# Reading a minibinder's interface with UreE

The target is urease accessory protein UreE from Rhodobacterales, possibly one domain of it: MSAPQLTARAYHGHAHDDTPREQVTLDYDARFLRRKVLTCDSGARLLVDLPQTTSLDHGGVLCLEGGGEVLVVAAPEPLLEVRAVSLNRVAWHIGNRHTPCQIEDDRLLIQRDHVIKAMLAHLGADVVEVTEPFTPEGGAYGHGRTHAHDHGHTHHTGEGHSHHHGHGHGHDHGHSHDHGHSHDH

The starting design is a 93-residue minibinder: GVKLSPDDEIEAERMFRWVKASERIEDFFTEAKNLIRFVMEAGRGQDGEEELQDIWDRFKEVRRRYRAGELSREDAVDQVRALLRRVRDLLNQ

Here is the predicted structure of the unmutated complex.
């Protein structure tokens, strides 16, 4: 086990150099970090030490002290490929469960999970196991408050008055679960 | 600690309830994962960020060990519950 030979303290979502100095291949869960020693594809040890927890995207770069970039490559990983007549409604349900989701014109990809697979089958979706790189949407389907950049719609609940005193009768407007269990039991 | 907005506090409490309501271990893992990542996103740049990173790394290891047959169901659940208590402590300061 050797000490890190390389150090990166910054990350950019796009490579600016066609000839990266190093490359690191990581699955989705390994691409969510702030400080960690990684092993590059060459075997070189890289200290990543970012100012805050960052999701490293396929095609993004870690900027090396001393110059050069380390290309982030999404590793192929076990996923579910999801197709459905009403794909947008399926994506909405996935988002309500805070499940990372890659959205493409005619399919969705999610990490393999028995719970989510069962939910998708209940919704009538066609689900196939695949092994592919995973580049899901950044946090868009959570119901948590987001910065203006992080959501397409402001998720305000007015003055923040949410009553949990057992009068949840008006929280369920259909058959779907939303992420407030007072909203989707 | 980690401070959430009022709306994020509501959402986090909802997610804690989903974890508590989980009857199957893989459901429990899914809800715990989603909760930890939600708090990590909301807590970016705050003092608790290093501890959240440790919680996340340990969660992944507990899940890996369980799936590899190295932990019983009971031990895996207990260890993840301990990690979620650390999350709640960070939210309460």
């Amino acid at each position: 086990m050797s000490a890190p030979q390389l150090t990166a303290r910054a990350y950019h979502g796009h490579a600016h150099d066609d000839t990266p100095r190093e490359q690191v291949t990581l699955d989705y869960d390994a691409r969510f970090l702030r400080r960690k020693v990684l092993t590059c594809d060459s075997g070189a040890r890289l200290l990543v030490d970012l100012p805050q927890t960052t999701s490293l995207d396929h095609g993004g770069v870690l900027c090396l002290e001393g110059g050069g970039e380390v290309l982030v490559v999404a590793a192929p990983e076990p996923l579910l490929e999801v197709r459905a007549v009403s794909l947008n409604r399926v994506a909405w349900h996935i988002g309500n469960r805070h499940t990372p989701c890659q959205i493409e014109d005619d399919r969705l990809l999610i990490q393999r999970d028995h719970v989510i697979k069962a939910m998708l089958a209940h919704l009538g979706a066609d689900v196939v196991e695949v092994t592919e790189p995973f580049t899901p949407e950044g946090g868009a389907y959570g119901h948590g408050r987001t910065h203006a950049h992080d959501h397409g719609h402001t998720h305000h609940t007015g003055e923040g008055h949410s009553h949990h005193h057992g009068h949840g009768h008006g929280h369920d407007h259909g058959h779907s679960h939303d992420h407030g269990h007072s909203h989707d039991h | 600690g980690v401070k959430l907005s009022p709306d994020d506090e509501i959402e986090a409490e909802r997610m804690f309830r989903w974890v508590k309501a989980s009857e199957r271990i893989e459901d429990f893992f899914t809800e715990a994962k989603n909760l930890i990542r939600f708090v990590m996103e909301a807590g970016r740049g705050q003092d608790g960020e290093e501890e959240l990173q440790d919680i996340w790394d340990r969660f992944k290891e507990v899940r890996r060990r369980y799936r590899a047959g190295e932990l019983s169901r009971e031990d895996a659940v207990d260890q993840v519950r301990a990690l979620l208590r650390r999350v709640r402590d960070l939210l309460n300061q």

The site has a largely polar patch around target R97, H98, D113 and H114, met by binder helices 1 and 2. Helices 2 and 3 cover the target's aromatic Y28 and F32, and helix 3 also reaches its acidic D29, basic R34 and R35, and loop residues Q52 and T53.

Every structure and every shift in binding here comes from computation, with nothing measured. Each mutant is made from the incumbent, the best design so far, and compared with it. Residues belong to the binder unless marked as the target's.

## Mutant 1

What follows from D to H at position 7 with E to G at position 49?

Prediction: Affinity is about level, and the start remains the incumbent. Glycine gives up helix 3's salt bridge to target R34 and hydrogen bonds to target T53. The binder shifts, perhaps compensating as E50 pairs with target R34 and M40 meets target T53. Position 7 has no steady contact either way.

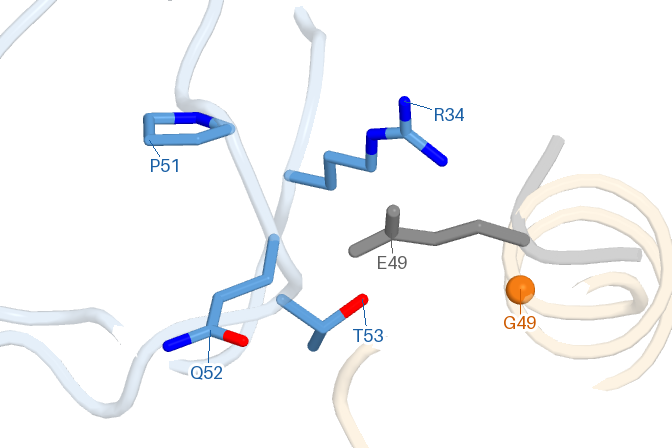
E to G at position 49 beside target R34, Q52 and T53, with the old side chain gray, the new orange and target residues blue. Each close-up shows one of several predicted models, with close polar atoms joined by dashes; the text follows the consensus of the predictions, so the two can differ.

## Mutant 2

How about D to L at position 7 with G to Q at position 45?

Prediction: Affinity falls sharply, and both changes are dropped. No reliable pose emerges. G45 only grazes target Q52 in the incumbent, but its loop may need glycine's flexibility. Leucine at the noncontacting position 7 could also be responsible.

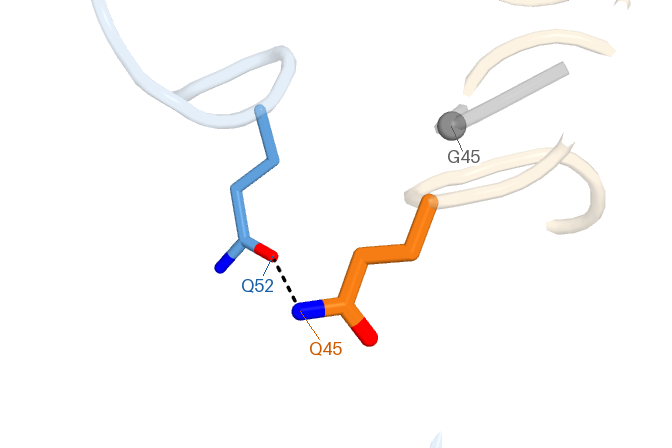
G to Q at position 45, near target Q52.

## Mutant 3

What does N to K at position 34 do?

Prediction: Affinity rises greatly, making this the incumbent. On helix 2, lysine keeps asparagine's contacts with target H98 and the backbone of target R97, adding a hydrogen bond to target T99 and a salt bridge to target D113. Its reach and charge plausibly outweigh both its closeness to the positive target R97 and T30's lost hydrogen bond to target D113.

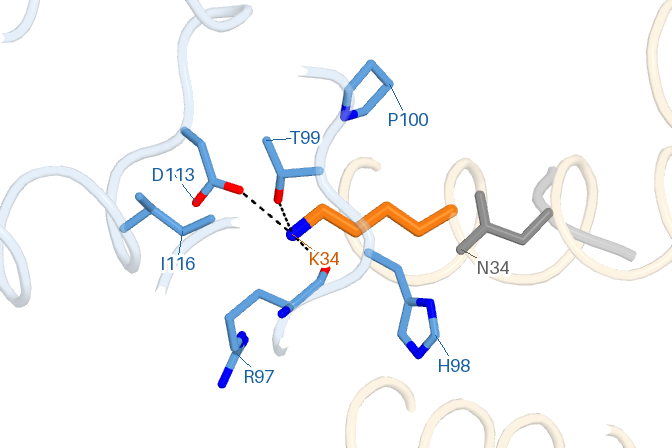
N to K at position 34, among target R97, H98, T99 and D113.

## Mutant 4

Where do E to R at position 9 and Q to E at position 53 lead?

Prediction: Affinity hardly moves, so neither is kept. Position 9 stays out of contact. On helix 3, E53 gains a salt bridge to target R34 and a hydrogen bond to target R35's backbone. Lost packing, between position 53 and target L33 and between E49 and target T53, may offset those gains.

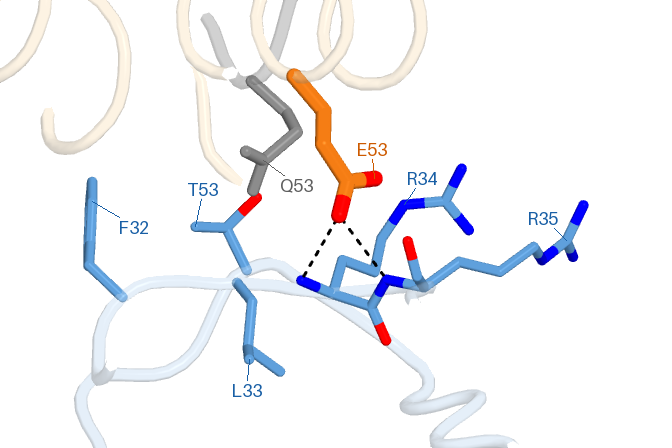
Q to E at position 53, with target L33, R34 and R35.

## Mutant 5

What about D to H at position 7 with I to F at position 10?

Prediction: Affinity rises, and both helix 1 changes join the incumbent. Neither original residue has a steady target contact. F10 still has none, and H7 merely brushes target H173 and G174, so the contacts do not explain the gain.

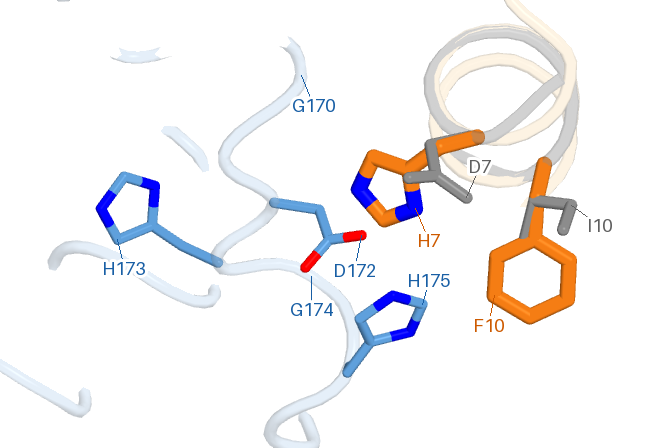
D to H at position 7 and I to F at position 10, with target H173 and G174.

## Mutant 6

How do D to F at position 27 and F to L at position 38 fare?

Prediction: Affinity falls steeply, and the incumbent stands. The mutant cannot be placed with confidence. In the incumbent, D27 hydrogen-bonds to target H114 and lies against target V115, while F38 rests on target H98. Disturbing either helix 2 contact could be costly.

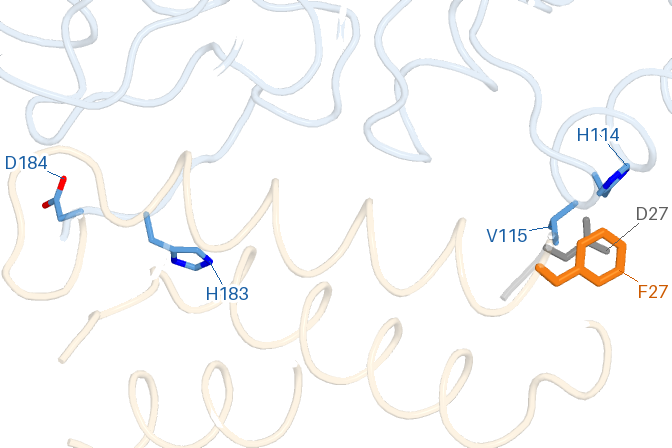
D to F at position 27, near target H114 and V115.

## Mutant 7

What comes of R to Q at position 24?

Prediction: Affinity is essentially unchanged, as is the incumbent. The loop arginine lies against target H114, whereas the shorter glutamine scarcely reaches it, suggesting that this packing contributes little.

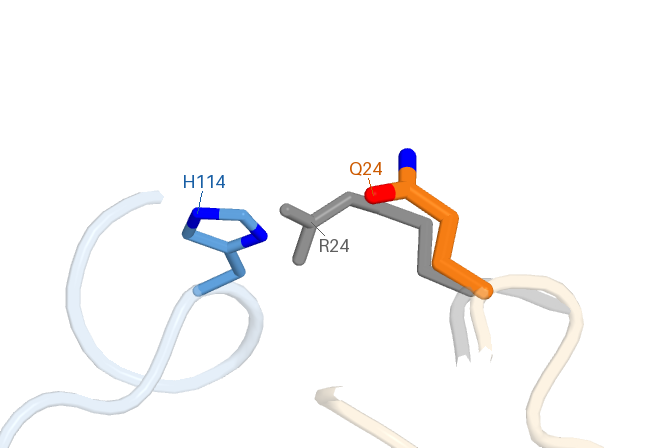
R to Q at position 24, beside target H114.

## Mutant 8

And F to L at position 38 alone?

Prediction: Affinity falls, so F38 stays. Leucine loses the contact with target H98, whose ring probably favors a broad aromatic partner. W18 also leaves that histidine, and R37 loses its hydrogen bond to target S55. The fall is smaller than in mutant 6, implying that the position 27 change adds harm there.

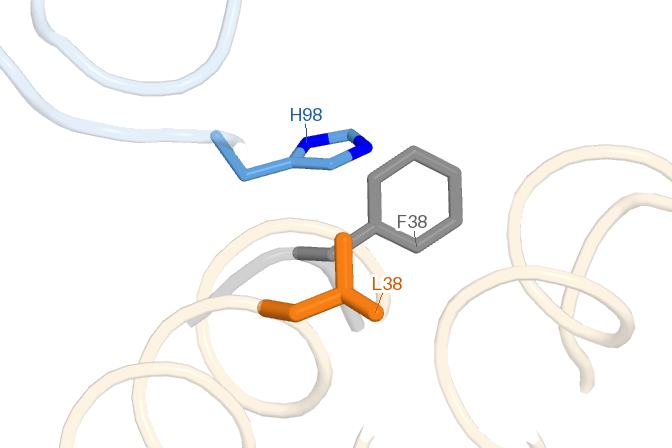
F to L at position 38, beside target H98.

## Mutant 9

What is the effect of W to Q at position 18?

Prediction: Affinity falls, and the incumbent keeps W18. Tryptophan reaches from helix 1 to target R97 and H98, while glutamine holds neither. E31's salt bridge to target R97 also disappears, so the large ring may help seat the binder on this patch.

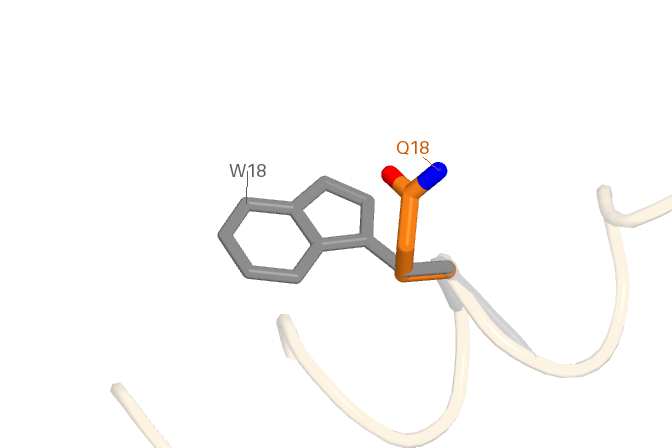
W to Q at position 18, with no target residue near enough to draw.

## Mutant 10

How does E to Y at position 11 compare?

Prediction: Affinity falls, and the change is set aside. Both side chains touch target H98 from helix 1, but only glutamate hydrogen-bonds to it. Packing alone apparently cannot replace a well-placed carboxylate.

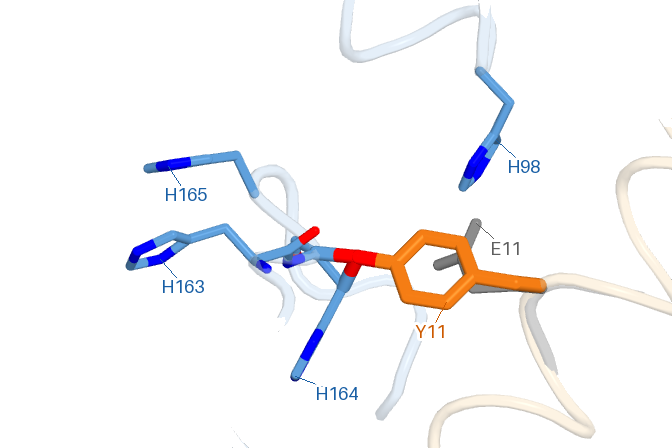
E to Y at position 11, with target H98 and H163 to H165.

## Mutant 11

What happens with K to T at position 33?

Prediction: A large fall in affinity leaves the incumbent in place. From helix 2, lysine forms a salt bridge with target D29 and a hydrogen bond with target Q111. Threonine makes neither, presumably being too short as well as uncharged. The shifted pose also breaks E31's pairing with target R97.

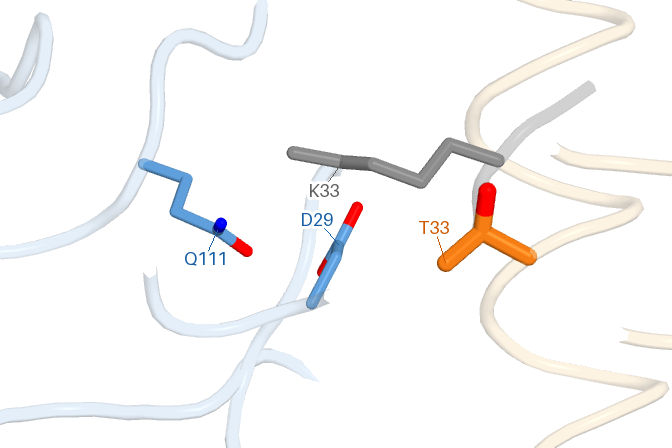
K to T at position 33, with target D29 and Q111.

## Mutant 12

What should we expect from R to W at position 37?

Prediction: Affinity falls, so R37 remains. Tryptophan still lies against target Y28 and F32 and adds target D29, but lacks arginine's hydrogen bonds to target Y28 and S55. W56 also loses its hold on target F32. This spot seems to suit a slender side chain with a polar tip.

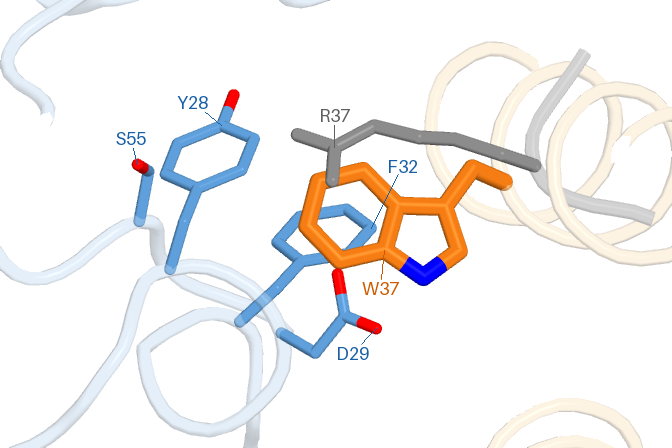
R to W at position 37, among target Y28, D29, F32 and S55.

## Mutant 13

How does the binder take R to P at position 44?

Prediction: Affinity holds about steady, and the incumbent stays. Arginine's hydrogen bond to the backbone of target T53 goes, and proline only skims target Q52 and H147. The loop appears able to spare that bond and accommodate a rigid residue.

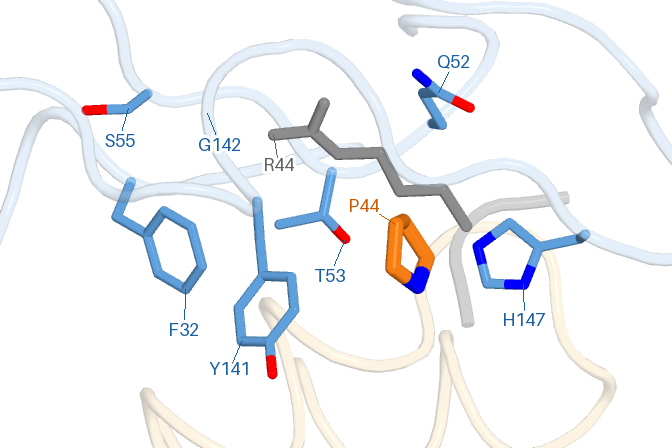
R to P at position 44, near target Q52, T53 and H147.

## Mutant 14

What results from K to V at position 33 with E to L at position 49?

Prediction: Affinity falls a long way, and neither change is kept. Valine loses target D29 and Q111. Leucine still touches target R34 but cannot hydrogen-bond through its side chain to target T53. Mutants 1 and 11 point to position 33 as the likelier cause, though this pair cannot establish it.

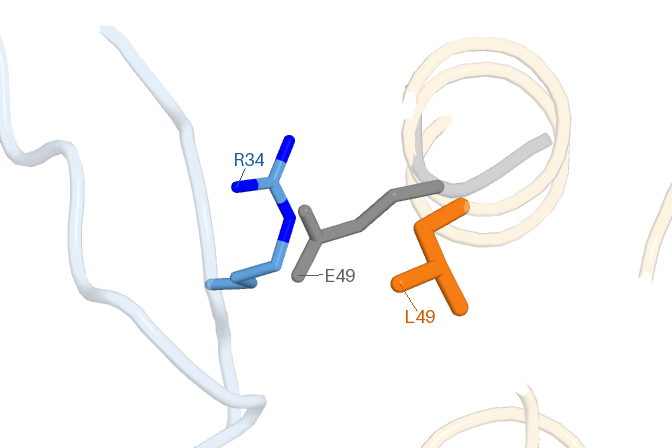
E to L at position 49, beside target R34.

## Mutant 15

What of M to V at position 40 with E to D at position 50?

Prediction: Affinity rises, giving a new incumbent. Valine retains methionine's packing against target F32 and adds target T53. D50 forms a salt bridge with target R34, which E50 hardly reaches, and Q53 gains a hydrogen bond to target T53. Shorter side chains may seat this region better, but neither change can be credited alone.

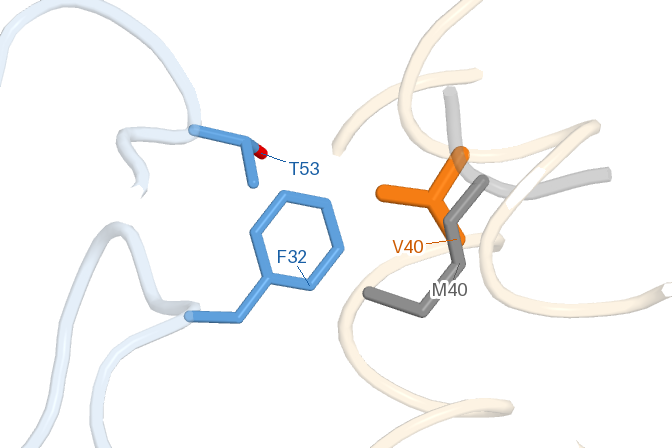
M to V at position 40, with target F32 and T53.

## Mutant 16

Where does K to R at position 60 take us?

Prediction: Affinity stays much the same, and arginine is not adopted. It keeps lysine's contact with target D29 and adds target A30, but brings positive charge near target K36. E49 also loses some contact with target R34 and T53, so gains and losses may cancel.

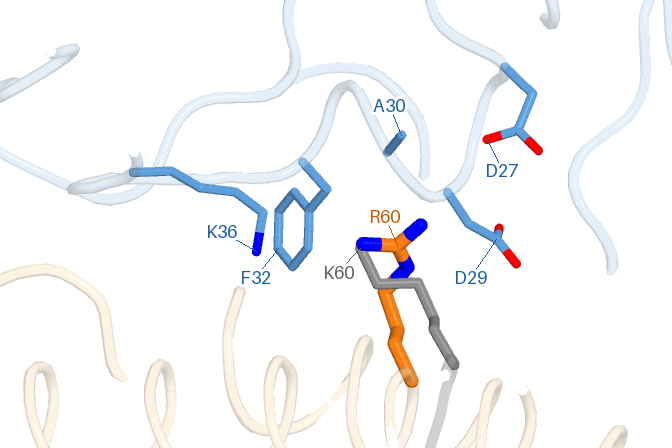
K to R at position 60, near target D29, A30 and K36.

## Mutant 17

And K to F at position 60?

Prediction: Affinity rises, and F60 enters the incumbent. Like lysine, it rests against target D29. In the shifted pose, D57 pairs with target K36 and R44 hydrogen-bonds to target Y141's backbone, although R63 loses its salt bridge to target D29. Removing the positive charge that lysine and arginine share may help helix 3 approach target K36.

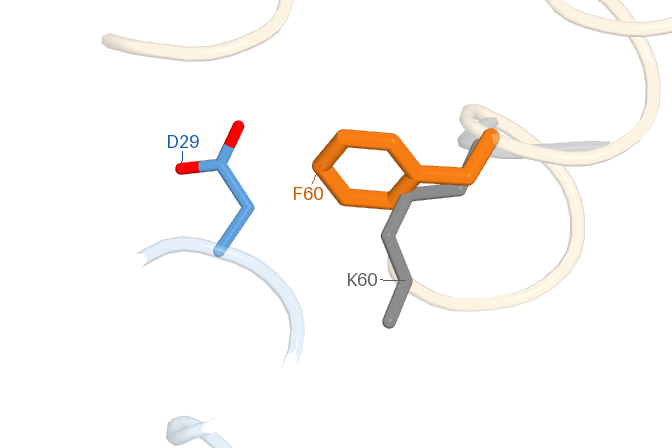
K to F at position 60, beside target D29.

## Mutant 18

What do K to R at position 3 and Q to E at position 53 bring?

Prediction: Affinity is roughly unchanged, so neither is carried forward. Position 3, in a loop, makes no steady contact either way. E53 trades glutamine's contacts with target L33 and T53 for a hydrogen bond to target R35's backbone, apparently an even exchange.

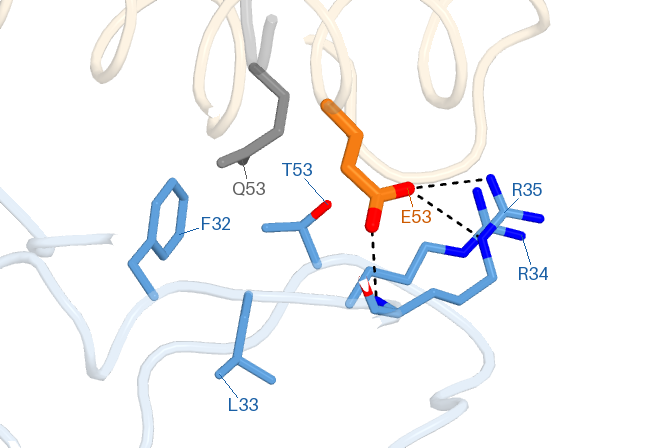
Q to E at position 53, with target L33, R35 and T53.

## What this target wants from a binder

The best design overall is mutant 17: GVKLSPHDEFEAERMFRWVKASERIEDFFTEAKKLIRFVVEAGRGQDGEDELQDIWDRFFEVRRRYRAGELSREDAVDQVRALLRRVRDLLNQ

It carries H7, F10, K34, V40, D50 and F60. Its predicted affinity is far above the start's, and its interface is modelled with confidence.

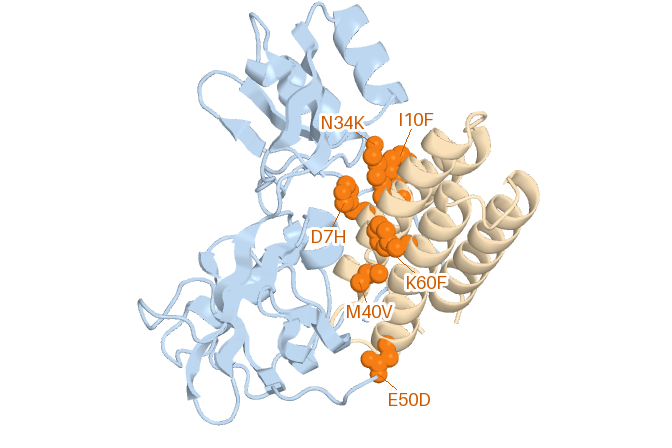
The final complex, with the target pale blue, the binder pale orange and side chains that differ from the start as orange spheres.

The predictions most strongly favor two long, positive side chains on helix 2: K33 for target D29 and Q111, and K34 for target D113 and T99. Around target H98 they favor aromatic W18 and F38 alongside hydrogen-bonding E11. Target Y28, F32 and S55 suit R37, which both packs and donates hydrogen bonds.

On helix 3, the models prefer phenylalanine to a positive residue at position 60, with acidic side chains facing target R34, R35 and K36. V40 with D50, and H7 with F10, are supported only as pairs. Positions 24, 44 and 53 appear more forgiving.

The predictions argue against shortening K33, removing the rings at 18 or 38, or putting aromatics in place of the hydrogen-bonding residues at 11, 37 and probably 27. Replacing G45 also warrants caution, though that change is never tested alone.